# Mutations in a minibinder against a DUF3558 domain-containing protein

The target was a DUF3558 domain-containing protein from Nocardiaceae.

Target sequence: MRSTGRHPLAAACASALLLTGCAASTQGSPVASGDASTESMTVASGPREPFDPCTIPKSAVTASGLDVSTERPDFAGITTYPGWQNCAWDGPTETPWYFLIVQSSINSLDQFLRSPQNVNQVPVHIGPRAAVQYNLSEDGDPPEGCRIALEAGGNLLIFILHKIGSKDLSGDPCAEVNKHAEDLQSHLPK

Starting binder sequence: MSKEEEFDEKLSKKIDEAIEEKNYSKLRELYYSSPLTLDMLGIDYKEYEDEVLKKAKEALKKVKKK

Computed backbone of the complex, before any changes:
């Protein structure tokens, strides 16, 4: 309805609005909203590095039973991979039967789970988080590894547990990876 | 050299070193972390299972566990 906008009467009202309406209301909400800066959290870095799993506190890693002295941020000596971050630890120091890897990606969980190598997908909960437990198709029978994938703070997080293939002491990879994910999830973003 | 080629070269070296050292824990780590990475590059994982990962896979098949 433009008829009112063309009347000089609007000019008189505009002066009254100018004092408070614009300043108060617009500055209050629009400045916050006006720049869509409500999503500004997502714009803070743009396309970027995912969460770094090595920032999980060493005390939390130790409390979960992982050997923090074995913490390694690189993918087996390869320090970077585009769109991914990595951290790994061995199980308890005496005779570890497994290692744990946590990987973080800017990629989508749904797209990731469509890969045909990700088999035996089972919905689980890790604390308050919906997650998916699964195996690689090459993990064997019974599987020598187990994985949990979830989203946290806009990151795809993957907990990977695999047997070292060693020893007298070994457990259930899925039970163990679930335990570590439960122990560590509160330190993930959001 | 592309970043993907640089990554593949480094991975191949690490696999060779792990095999030489009989470090089967590291070899498993290299192997089982790599399929995820390749898949996220949009490469068909089975088609890319080439020279780099193939030697790790073959060495792991021969690992004797006691």
């Amino acid at each position: 309805m433009r008829s009112t906008g063309r009347h000089p009467l609007a000019a008189a009202c505009a002066s009254a609005l100018l004092l408070t309406g614009c300043a108060a209301s617009t500055q209050g909400s629009p400045v916050a909203s006006g720049d869509a800066s409500t999503e500004s959290m997502t714009v803070a870095s743009g396309p970027r590095e995912p969460f770094d799993p090595c920032t999980i506190p060493k005390s939390a890693v130790t409390a979960s039973g992982l050997d923090v002295s074995t913490e390694r941020p690189d993918f087996a000596g390869i320090t970077t991979y585009p769109g991914w971050q990595n951290c790994a630890w061995d199980g308890p120091t005496e005779t570890p039967w497994y290692f744990l890897i946590v990987q973080s990606s800017i990629n989508s969980l749904d797209q990731f789970l469509r890969s045909p190598q990700n088999v035996n997908q089972v919905p689980v909960h890790i604390g308050p988080r919906a997650a998916v437990q699964y195996n690689l198709s090459e993990d064997g029978d019974p599987p020598e590894g187990c994985r949990i994938a979830l989203e946290a703070g806009g990151n795809l997080l993957i907990f990977i547990l695999h047997k070292i293939g060693s020893k007298d002491l070994s457990g259930d990879p899925c039970a163990e990876v679930n335990k570590h994910a439960e122990d560590l999830q509160s330190h993930l973003p959001k | 050299m592309s970043k993907e080629e640089e990554f593949d070269e480094k991975l191949s070296k690490k696999i060779d070193e792990a095999i030489e050292e009989k470090n089967y824990s590291k070899l498993r780590e290299l192997y089982y972390s790599s399929p995820l990475t390749l898949d996220m590059l949009g490469i068909d994982y089975k088609e890319y299972e080439d020279e780099v990962l193939k030697k790790a896979k073959e060495a792991l098949k021969k690992v004797k566990k006691k």

All structures and binding effects described here were predicted, and none was measured.

## L30K

Applied to the starting design, L30K was predicted to disfavor binding and was dropped. It replaced a hydrophobic side chain in binder helix 2 with a charged one. Neither version could be placed reliably on the target, so no contact explained the loss.

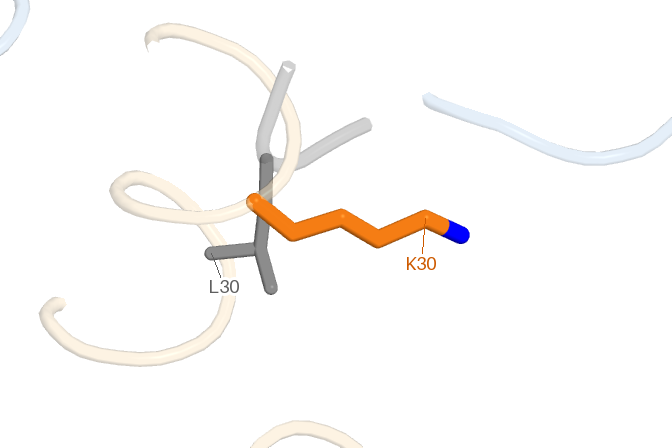
L30K, with the old binder overlaid on the new pose, the old side chain gray and the new one orange; target residues, blue in close-ups, were too distant to draw here. Throughout, dashed lines are the polar contacts of just the one model drawn; some don't hold up in repeat predictions, and the text doesn't count them.

## S33N, S34A and D39E

Mutant S33N/S34A/D39E was modelled as roughly equivalent to the starting design and was set aside. These helix 2 mutations, which preserved the negative charge at position 39, left the binding mode unresolved.

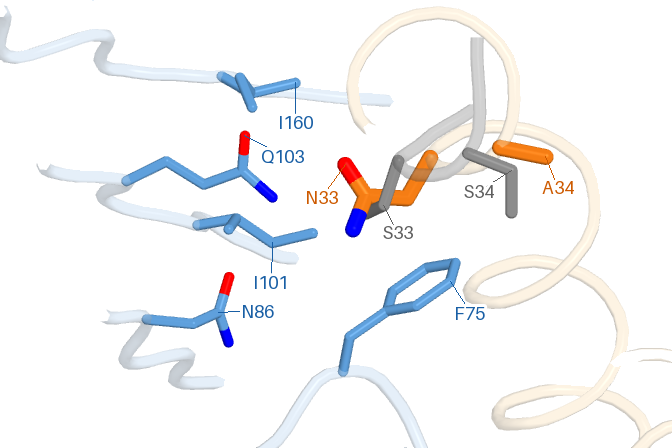
S33N and S34A, with target Phe75, Asn86, Ile101, Gln103 and Ile160.

## K10M, S34F, T37I and E49Y

With K10M, S34F, T37I and E49Y in place, predicted binding stayed level, and the starting design was retained. Adding hydrophobic side chains across all three helices still yielded no well-defined complex.

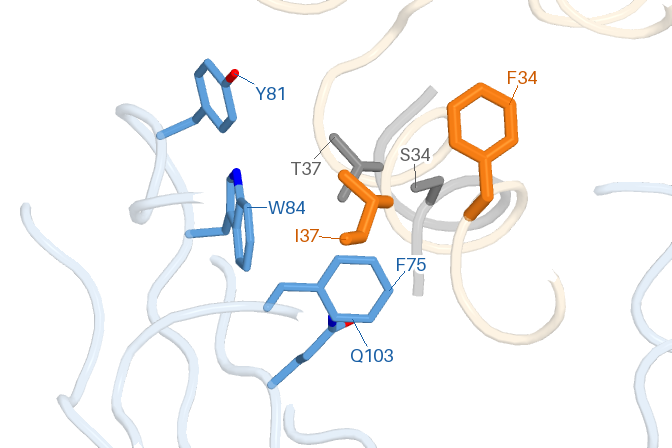
T37I and S34F, with target Phe75, Tyr81, Trp84 and Gln103.

## D39F

Applied to the starting design, D39F favored predicted binding and was carried forward. A credible complex emerged, with Phe39 of binder helix 2 lying against target Asn107, Gln111 and Phe112. An aromatic ring can cover such an uncharged surface without the cost of stripping water from a carboxylate, which probably let it anchor the binder.

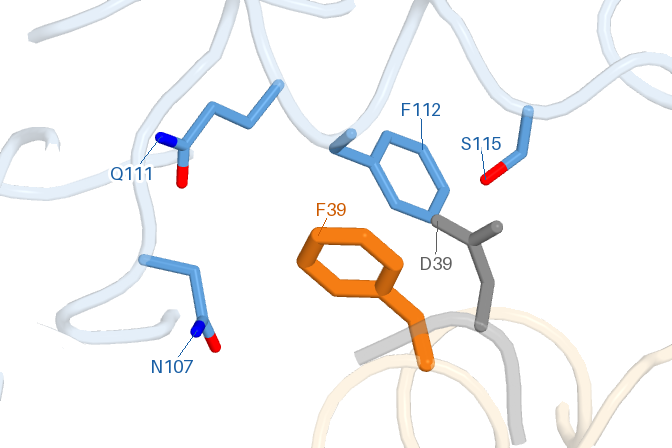
D39F, with the old binder overlaid on the new pose, beside target Asn107, Gln111, Phe112 and Ser115.

## L11V, Y32K and F39E

Mutant L11V/Y32K/F39E behaved in the predictions as a severely compromised binder and was discarded. Previously, binder Leu11 had touched target Ile78, while binder Tyr32 had rested against target Leu136 and His162, hydrogen-bonding to the latter and, through its backbone, to target Arg147. The mutant had no dependable pose. Restoring an acid at position 39 plausibly removed the anchor, although the other two mutations may have contributed.

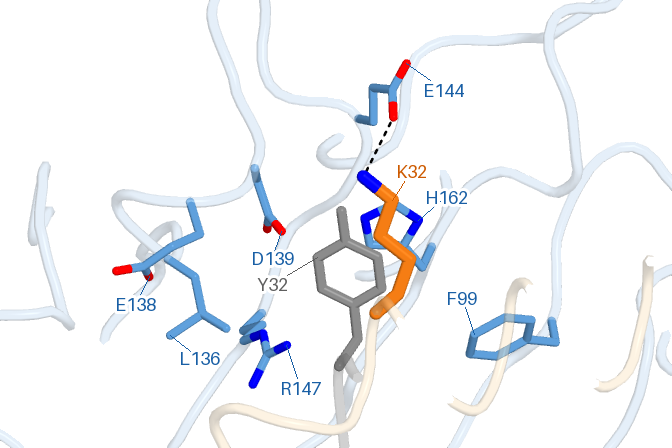
Y32K, with target residues including Leu136, Glu138, Arg147 and His162.

## Y32F, S34V and T37P

With Y32F, S34V and T37P added to the D39F design, predicted binding rose sharply, and all three helix 2 mutations were kept. Binder Thr37 had only grazed target Trp84, whereas Pro37 packed against it and made a backbone hydrogen bond to target Tyr81. Binder Phe32 lost the hydrogen bond to target His162 but kept its other contacts and reached target Glu138. Binder Tyr45 gained target Leu136, while position 34 still made no persistent contact.

Proline's rigid ring often sits well against aromatic side chains, which may have helped, but no single mutation could be credited.

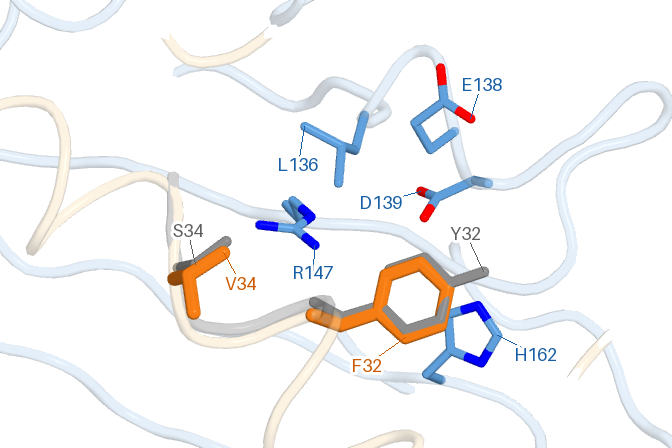
Y32F and S34V, with target Leu136, Glu138, Asp139, Arg147 and His162.

## M40V

Applied to the best design so far, M40V was computed to favor binding and was adopted. Met40, in binder helix 2, had contacted target Tyr81, Gly83, Trp84 and Ser105, of which valine kept Gly83 and Trp84. However, binder Phe7 and Leu41 now reached target Trp84, and binder Leu36 reached target Ser104. The shorter side chain may have let its neighbors settle closer.

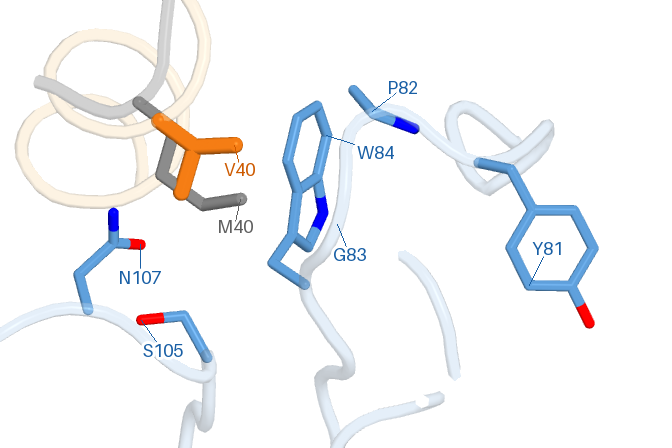
M40V, with target residues including Tyr81, Gly83, Trp84 and Ser105.

## K10E, K14Q and S33G

Mutant K10E/K14Q/S33G was predicted to bind about as well as the best design so far and was not kept. In binder helix 1, position 10 touched target Ile78 with either charge, while Gln14 only brushed target Ala76, Gly77 and Ile78, where Lys14 had packed against Ala76. Binder Gly33 lost serine's contact with target Phe75 but preserved the backbone hydrogen bond to target Gln103, which needs no side chain.

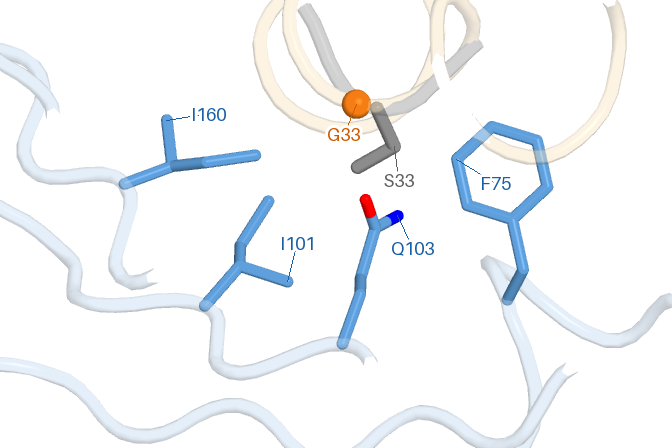
S33G, with target Phe75, Ile101, Gln103 and Ile160.

## K10E, A18Y, S33G and K57R

With K10E, A18Y, S33G and K57R in place, modelled binding rose, and all four were carried forward. In binder helix 1, Ala18 had made no lasting contact, but Tyr18 was long enough to lie against target Ala76 and hydrogen-bond to its backbone. Binder Glu10 and Gly33 behaved as before, and Lys14 gained target Ile78.

There were apparent costs. In binder helix 3, Arg57 only skimmed target Glu138, with which Lys57 had formed a salt bridge. Binder Phe32 lost some packing, and binder Lys26 and Glu29 approached like charges on target Arg72 and Asp90. Comparison with the preceding mutant suggested Tyr18 as a source of the gain, without isolating it.

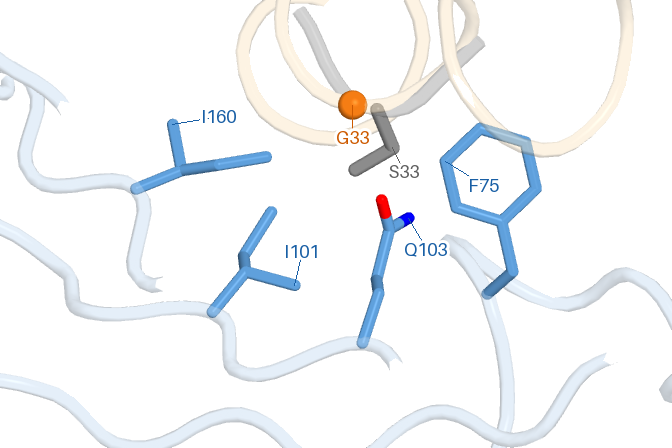
S33G in this mutant, with target Phe75, Ile101, Gln103 and Ile160.

## P35G

Applied to the best design so far, P35G was predicted to be binding-neutral, so proline stayed. This helix 2 mutation exchanged packing against target Leu136 for a glancing contact with target Phe112, suggesting that the ring contributed little here.

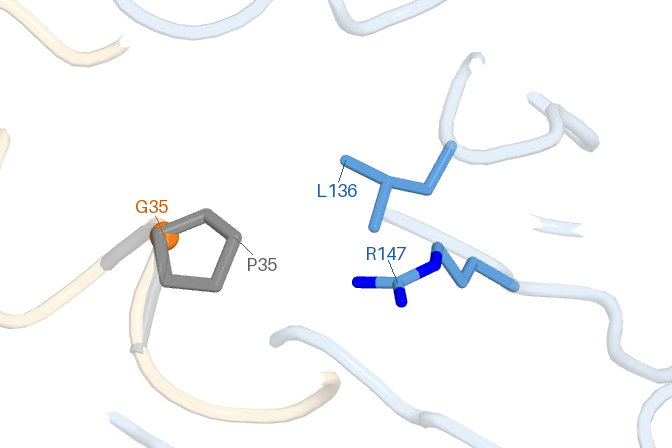
P35G, with target Leu136 and Arg147.

## K26M

Mutant K26M was computed to match the best design so far and was not adopted. Lys26, in binder helix 2, had sat near the positive charge of target Arg72, whereas methionine packed against target Arg72 and Ala76. The repulsion it removed may already have been screened by water.

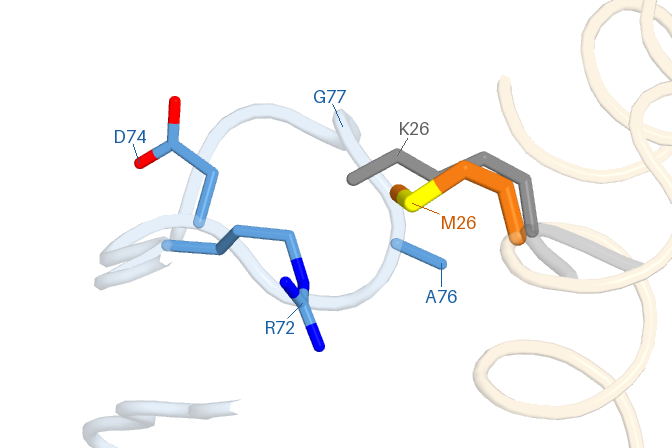
K26M, with target Arg72, Asp74, Ala76 and Gly77.

## E49R

With E49R in place, predicted binding stayed level, and the design was left unchanged. Glu49, in binder helix 3, had faced a like charge on target Glu138. Arginine packed against that residue and formed a salt bridge, and binder Tyr31 and Phe32 also engaged it. The contacts did not explain why better charge pairing brought no gain.

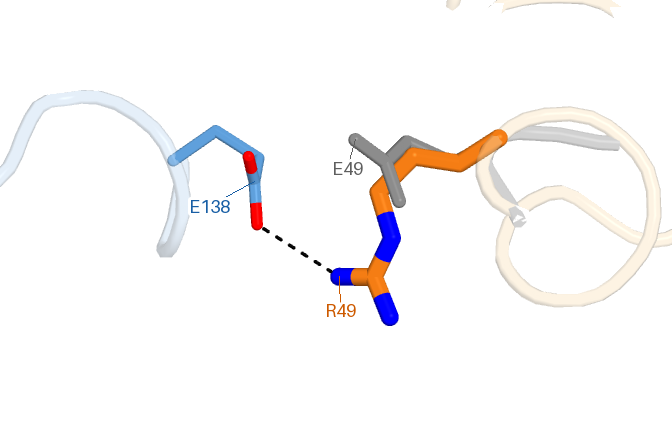
E49R, with target Glu138.

## F32D

Applied to the best design so far, F32D was modelled as binding-neutral and was set aside. Binder Asp32 kept the contact with target His162 and the backbone hydrogen bond to target Arg147, adding a salt bridge to that arginine and contacts with target Phe99 and Ile160. These gains were perhaps offset by the nearby charge of target Asp139 and by binder Pro35 and Tyr45 leaving target Leu136.

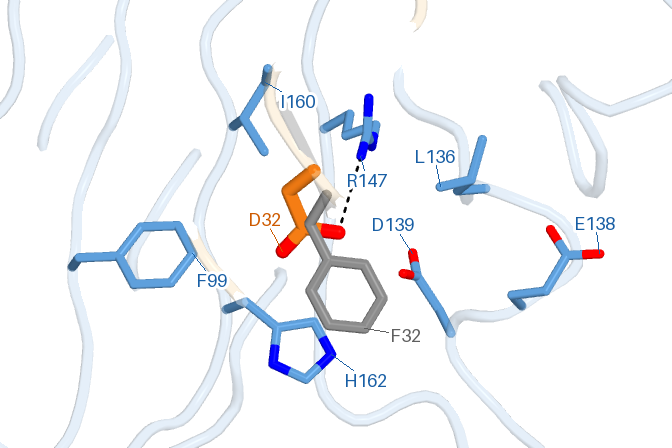
F32D, with target residues including Phe99, Asp139, Arg147, Ile160 and His162.

## D8L, K26M and R28I

Mutant D8L/K26M/R28I was predicted to be a much weaker binder and was rejected. Arg28, in binder helix 2, had packed against target Phe99 and Ile164 and hydrogen-bonded to the Ile164 backbone. Isoleucine kept the packing and added target His162, but its side chain could not donate that bond. Binder Tyr45 also lost target Leu136.

Because K26M alone had been neutral and position 8, in helix 1, made no stable contact, R28I was the likeliest cause, though it was not tested alone.

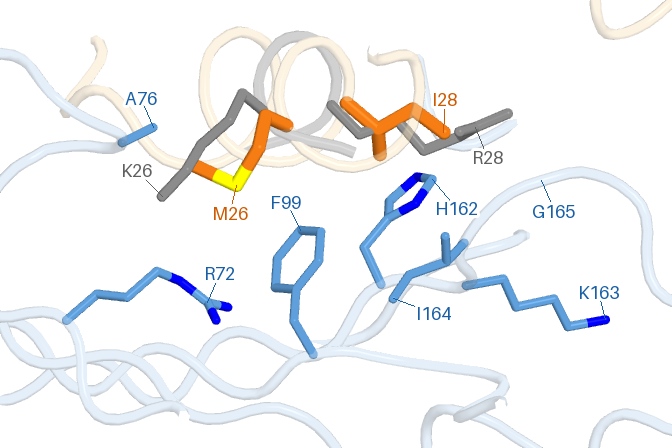
R28I and K26M, with target residues including Arg72, Ala76, Phe99, His162 and Ile164.

## D8L, E49R and E51K

With D8L, E49R and E51K in place, predicted binding rose, and all three were kept. Binder Arg49 again formed a salt bridge with target Glu138, to which binder Tyr31 hydrogen-bonded. Binder Glu4 and Glu29 gained target Tyr81 and Ala76, respectively, while binder Val40 lost target Trp84.

Binder positions 8 and 51 had no regular target contact before or after. Since E49R alone had been neutral, D8L or E51K may have helped indirectly, through helix stability or overall charge.

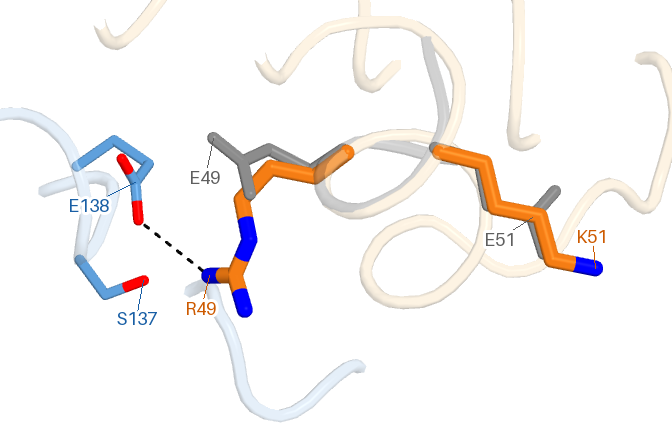
E49R and E51K, with target Ser137 and Glu138.

## The final design and the target's preferences

The best design overall combined D8L, K10E, A18Y, Y32F, S33G, S34V, T37P, D39F, M40V, E49R, E51K and K57R. It formed a confidently modelled interface and was predicted to bind far better than the starting design.

Final binder sequence: MSKEEEFLEELSKKIDEYIEEKNYSKLRELYFGVPLPLFVLGIDYKEYRDKVLKKAREALKKVKKK

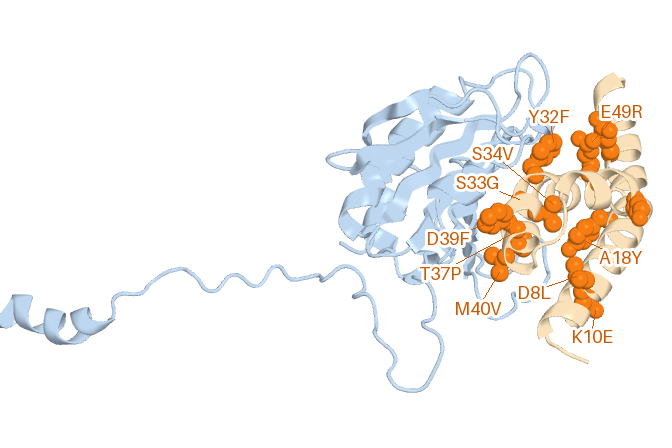
The final complex, with the target pale blue, the binder pale orange and side chains that differ from the start as orange spheres.

The predictions favored an interface centered on binder helix 2. The clearest preferences were an aromatic ring at position 39, against target Asn107, Gln111 and Phe112, and a compact valine over methionine at 40. Nearby, binder Leu36 supplied hydrophobic packing, and binder Pro37 and Phe7 met target Tyr81 and Trp84. Evidence from combined mutations also supported tyrosine at 18 and arginine at 28, each hydrogen-bonded to the target backbone, and arginine at 49 opposite target Glu138.

Binder positions 32 and 33 bonded through their backbones to target Arg147 and Gln103 and tolerated more than one side chain, as did positions 26 and 35. The predictions argued against an acid at 39, against losing the hydrogen-bond donor at 28 and, in the starting design at least, against lysine at 30. Relieving a single like-charge pairing did not by itself improve predicted binding.